Designing a nanobody against N-(5'-phosphoribosyl)anthranilate isomerase

Target sequence: MFRVKICGVRLKSDVEAVGQSGADAIGLNFFPPSIRYVDPAEAATRELSELARSLGLIRIGVFVNETPLKIAEVVANVGLDAVQLHGDETIESAAGVSGRKLRAIKLPTGTLSVTQIDAACRPWIDAGYHVLFDADAGAAHGGSGKTLDWPSIASWAARSPSASWTLAGGLTPDNVSEAIRASSAQSVDTASGVESPKGTKSTDLIRRFSRVMRAWPGSTHGK

Starting nanobody sequence: EVQLVESGGGLVQPGGSLTLSCAASGSISSFDSFAWYRQAPGKKRELVAGIHFEGRTHYMDSVKGRFTISRDNAKNSVYLQMNSLRAEDTAVYYCAAIWDDSGVRIYWGQGTLVTVSS

The target is N-(5'-phosphoribosyl)anthranilate isomerase from Planctomycetota, or possibly one domain of it. Its site is mostly loops, with a hydrophobic stretch at F31, P32, P33 and I35, positive charges at R36 and K198, and a segment running from the acidic D134 and D136 to H141. The starting binder makes most of its contacts through CDR3. Residues are numbered sequentially along each chain, not by an antibody scheme.

All structures and binding effects described here are computed, not measured. Each variant is made from and compared with the current lead, which at first is the starting nanobody.

Binder F31, in CDR1, rests against target H141. What happens to predicted affinity when F31->Y is introduced? It holds steady, and the edit is not kept. Tyrosine meets the same histidine, so its added hydroxyl seems to contribute little.

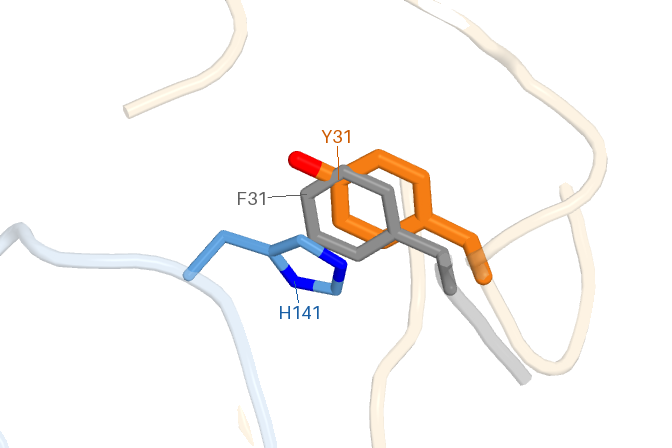
Binder edit F31->Y beside target H141, with the old side chain in gray, the new one in orange and the target in blue. In every panel, a dashed line is a polar contact in that particular model; some don't hold up in repeat predictions, and the text doesn't count them.

In CDR3, binder S102 hydrogen-bonds to target D134 and touches G169, while binder V104 lies against target F31 and V64 and bonds through its backbone to K106. True or false: S102->D with V104->I strengthens predicted binding. False; it is essentially unchanged, and the current lead stays. The aspartate bonds to target S192 and the G170 backbone, and the isoleucine also reaches target H86, but binder W99 loses target H141. Gains and losses may cancel.

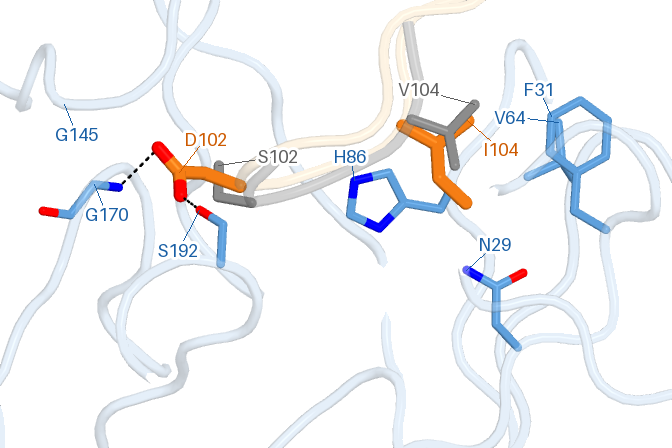
Binder edits S102->D and V104->I among target F31, V64, H86, G170 and S192.

Binder I98, in CDR3, sits against target F31 and P33. Does I98->T loosen the binder's hold? Yes, the predicted hold is reduced, and the edit is dropped. Threonine keeps target P33 but loses F31, and binder R105 loses its links to target D134 and A135. A smaller, more polar side chain probably covers this hydrophobic patch less well.

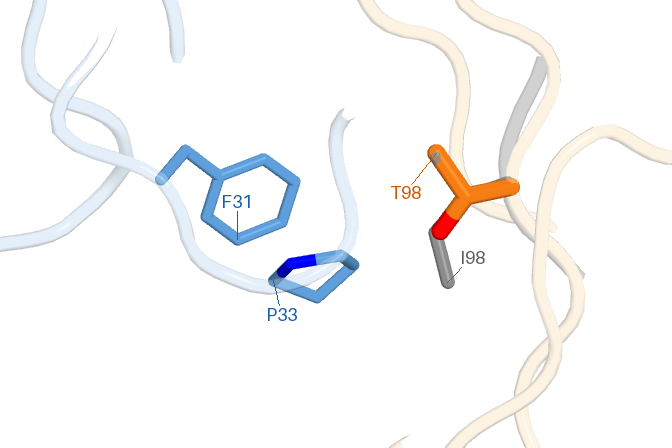
Binder edit I98->T beside target F31 and P33.

Binder H52, in CDR2, touches target P33 and bonds to the backbone of P32 and P33, by the patch that binder I98 covers. After H52->T and I98->D, how well does the nanobody bind? Far less well, by prediction, and neither edit is kept. No reliable bound arrangement emerges. A charge against the hydrophobic patch is a plausible cause, though the two effects cannot be separated.

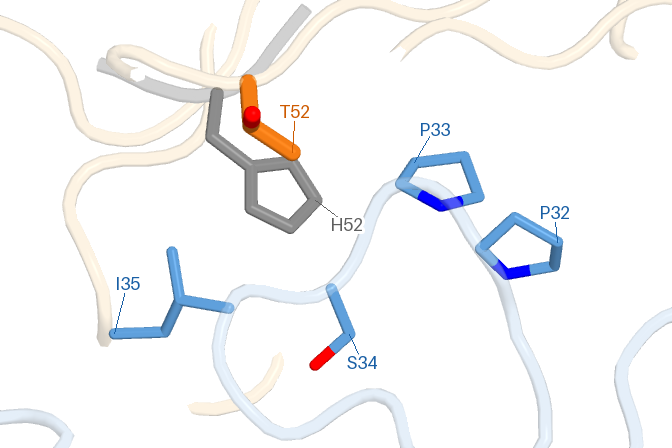
Binder edit H52->T with target P32, P33, S34 and I35.

Binder F31 still touches target H141, and binder S102 meets target D134 and G169. What happens to affinity when F31->Y and S102->D come together? Predicted affinity rises, and this variant becomes the current lead. The tyrosine has no steady contact, the aspartate bonds to target S192 and the G170 backbone, and binder D100 gains a hydrogen bond to target N29. A carboxylate may suit these hydroxyl and backbone donors, but each edit has already appeared in a neutral variant, so the credit belongs to the pair.

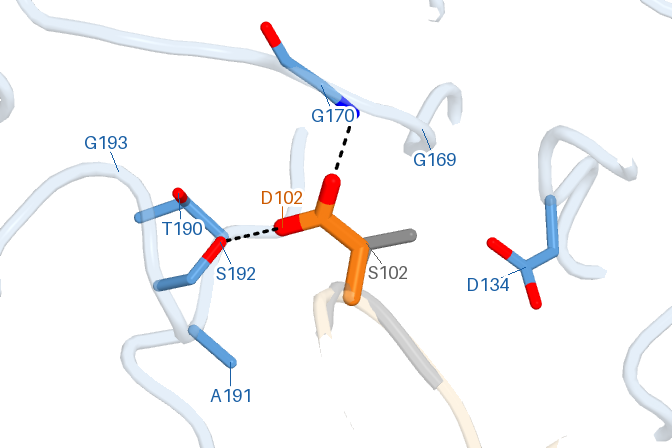
Binder edit S102->D among target D134, G169, G170 and S192.

Binder H58, in CDR2, leans on target P32. True or false: H58->Y strengthens binding. False; predicted binding gets weaker, and histidine stays. Tyrosine touches both target P32 and P33, and other contacts appear elsewhere, while binder W99 loses target H141. These changes do not clearly explain the decline.

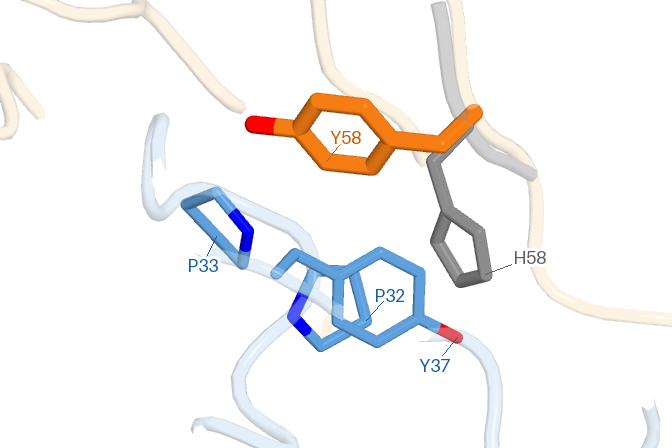
Binder edit H58->Y near target P32, P33 and Y37.

Binder R105, in CDR3, forms a salt bridge with target D136 and bonds to the A135 backbone. Does R105->I reduce the hold on the target? Yes, the predicted hold is greatly reduced, and the edit is discarded. Isoleucine trades both links for a contact with target A137, and binder D100 loses its bond to target N29 while gaining contacts with S34 and I35. A wholly hydrophobic side chain may be a poor match for this polar spot.

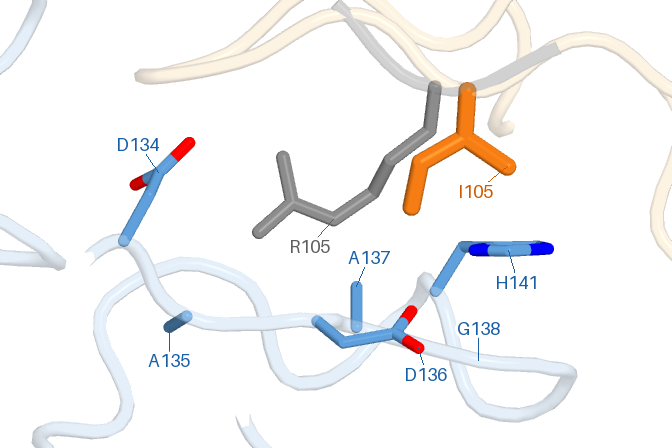
Binder edit R105->I beside target D134, A135, D136 and A137.

Binder D32, in CDR1, touches target I35 and pairs with the charge of K198, while binder W99, in CDR3, rests on target H141. How does binding fare after D32->Y and W99->F? It is predicted to be much weaker, so the current lead stands. The tyrosine finds no steady partner, the phenylalanine meets target A139 instead, and binder D100 loses bonds to target N29 and K198. The lost charge, the smaller ring or both could be responsible.

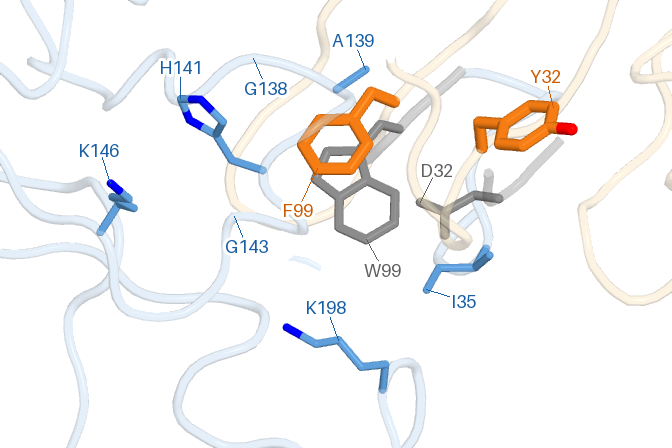
Binder edits D32->Y and W99->F with target I35, A139, H141 and K198.

Binder S33, in CDR1, touches target P33 and bonds to its backbone. Binder D100 forms a salt bridge with target R36 and hydrogen bonds with N29, S34, R36 and K198. What happens to affinity with S33->V and D100->E? Computed affinity falls sharply, and the pair is set aside. Valine touches the proline without the hydrogen bond. Glutamate keeps the salt bridge and adds a bond to the target I35 backbone, but loses hydrogen bonds to target N29 and R36. Losing the serine hydroxyl may matter, though this variant does not isolate it.

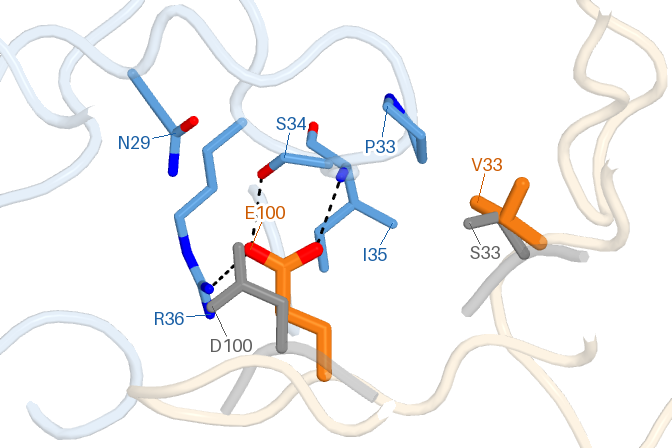
Binder edits S33->V and D100->E near target N29, P33, S34 and R36.

Binder H58 contacts target P32, and binder R105 holds target A135 and D136. True or false: H58->Y with R105->Y improves binding. False; modelled binding weakens, and neither edit is carried forward. Binder Y58 touches both target prolines, while binder Y105 keeps the bond to target A135 and lies against D136 without a salt bridge. Binder I98 also loses target F31. Since H58->Y is unfavorable alone, the share due to R105->Y is unclear.

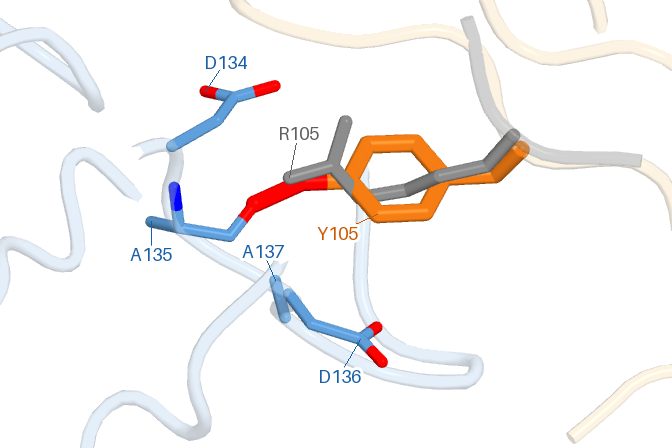
Binder edit R105->Y beside target D134, A135, D136 and A137.

Binder S33 bonds to the target P33 backbone, and binder D101, in CDR3, bonds to target S192 and, through its own backbone, to R36. After S33->Y and D101->A, how well does the nanobody bind? It is expected to bind far less well, and both edits are dropped. The modelled complex is too uncertain for contacts to be read. Tyrosine may be too bulky for the serine's place, but a cost from alanine cannot be excluded.

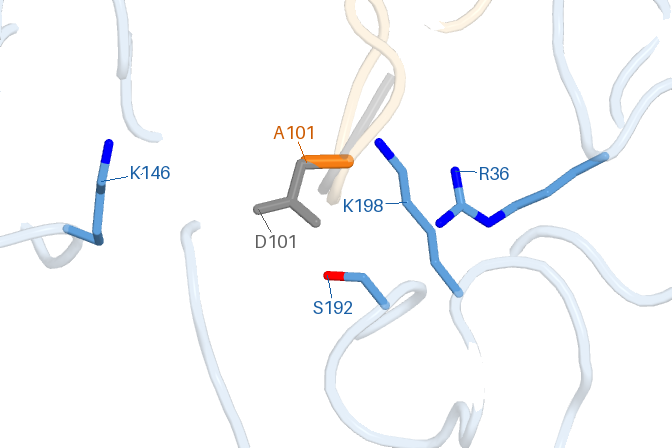
Binder edit D101->A with target R36, K146, S192 and K198.

Does S33->M alone, replacing the binder serine that touches and bonds to target P33, weaken the hold? Yes, the predicted hold is much weaker, and serine stays. Methionine touches the proline but makes no hydrogen bond, while binder W99 loses target H141 and binder D100 loses target N29. Together with the valine and tyrosine variants, this suggests that the position needs a small hydrogen-bonding side chain.

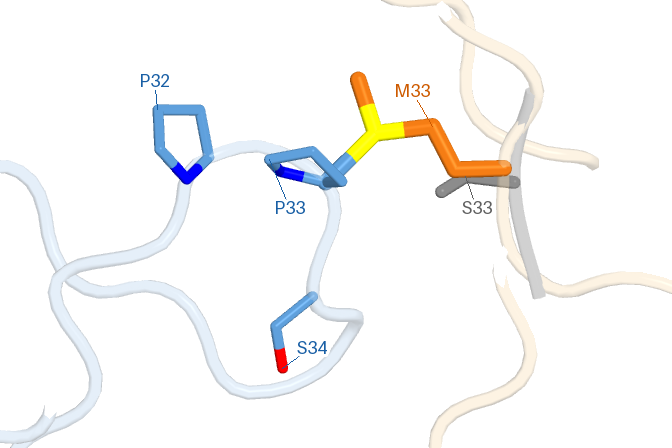
Binder edit S33->M beside target P32, P33 and S34.

In the current lead, binder H52 only grazes target P33 and I35. What does H52->V do to affinity? Predicted affinity rises, making this the current lead. Valine settles against both residues, and binder R56 now bonds to the target P32 backbone and touches Y37, although binder D100 loses target N29. A compact hydrophobic side chain probably fits this surface better and may let the neighboring part of CDR2 approach.

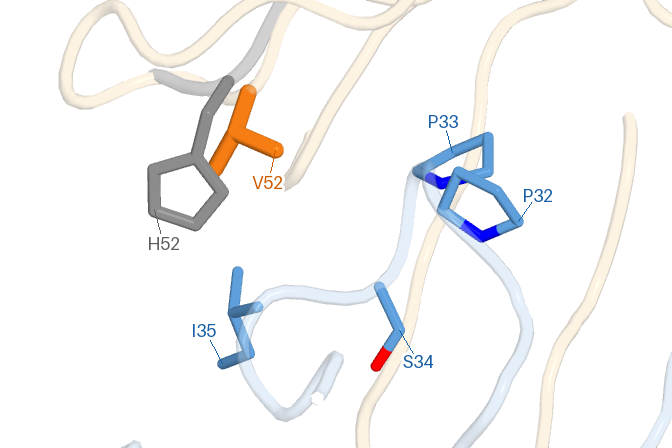
Binder edit H52->V with target P32, P33, S34 and I35.

Binder V52 now covers target P33 and I35, and binder R105 pairs with target D136. True or false: V52->I with R105->P strengthens binding. False; computed binding gets far weaker, and the variant is discarded. The binder shifts on the target, isoleucine keeps only target I35, and proline has no steady contact. Binder S33, I98 and D100 all lose contacts too. Proline may distort CDR3, or isoleucine may crowd its patch.

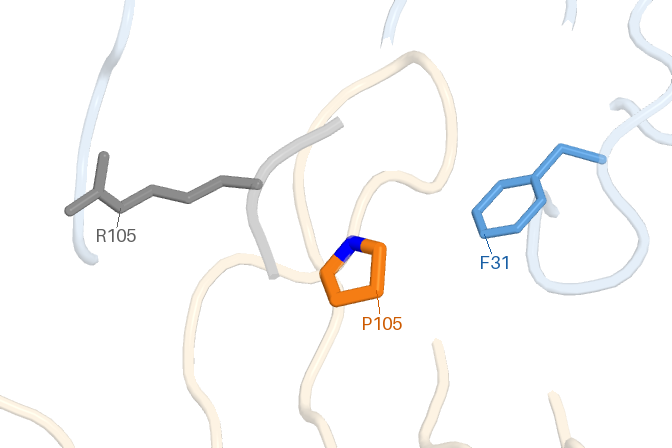
Binder edit R105->P with target F31, the old binder overlaid on the new pose.

Binder D101 bonds to target S192 and uses its backbone to reach target R36. Does D101->G reduce the hold? No, the predicted hold is about the same, and the current lead keeps its aspartate. Glycine preserves the backbone bond and loses the other, which suggests that the side chain matters little here.

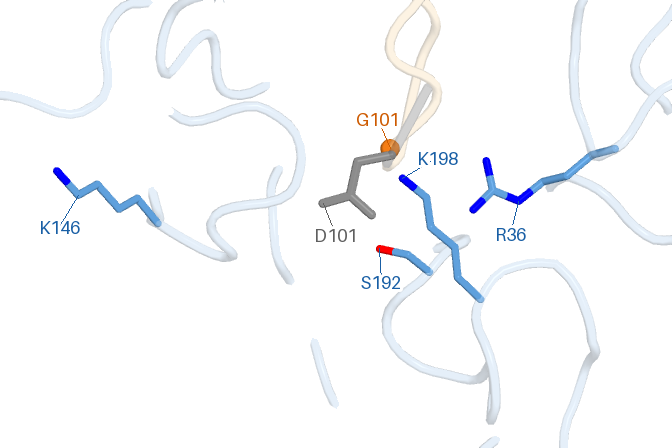
Binder edit D101->G with target R36, K146, S192 and K198.

Binder D100 engages target S34, I35, R36 and K198, while binder R105 lies against target D136 in a salt bridge. After D100->E and R105->T, how well does the nanobody bind? Better than before, by prediction, and this variant becomes the current lead. Glutamate keeps those partners and the salt bridge to target R36, though not the backbone bond to it. Threonine gives up target D136 and touches A137, so that salt bridge is evidently dispensable in this setting. Being smaller and more polar, threonine may suit the spot better than isoleucine does, but the contacts do not explain the gain, and neither edit can be credited alone.

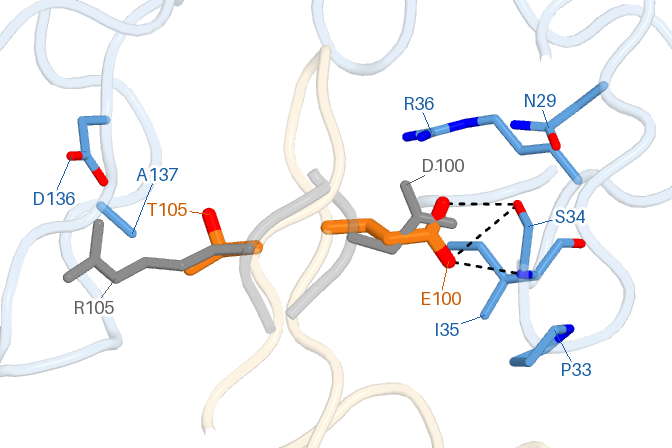
Binder edits D100->E and R105->T with target S34, I35, R36, D136 and A137.

This variant is the best design overall. It carries F31->Y, H52->V, D100->E, S102->D and R105->T, has a confidently modelled interface, and is predicted to bind far better than the starting nanobody.

Final sequence: EVQLVESGGGLVQPGGSLTLSCAASGSISSYDSFAWYRQAPGKKRELVAGIVFEGRTHYMDSVKGRFTISRDNAKNSVYLQMNSLRAEDTAVYYCAAIWEDDGVTIYWGQGTLVTVSS

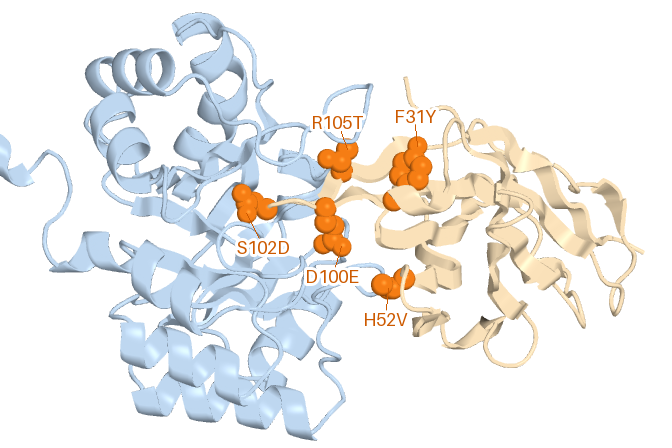
The whole final complex, with the target in pale blue, the binder in pale orange and the side chains that differ from the start as orange spheres.

Against the target's hydrophobic stretch from F31 to I35, the predictions favor a binder with compact valine at 52, hydrophobic isoleucine at 98 and a small serine at 33 that bonds to the target backbone, with histidine retained at 58. They favor designs with acidic residues at binder 32 and 100, facing target K198 and R36, and with tryptophan at binder 99, against target H141. Aspartate at binder 102 bonds to target G170 and S192 and is favored together with binder Y31, despite lying near the like charge of target D134. Threonine at binder 105 is favored together with binder E100, while binder 101 appears to work mainly through its backbone.

In the binder, the predictions argue against larger side chains at 33, polar or charged ones at 98, tyrosine at 58 and isoleucine at 105, as well as the pairs D32->Y with W99->F and V52->I with R105->P. Extra contacts alone do not ensure better predicted binding, and an edit that appears in a neutral or losing variant can still belong to a better combination.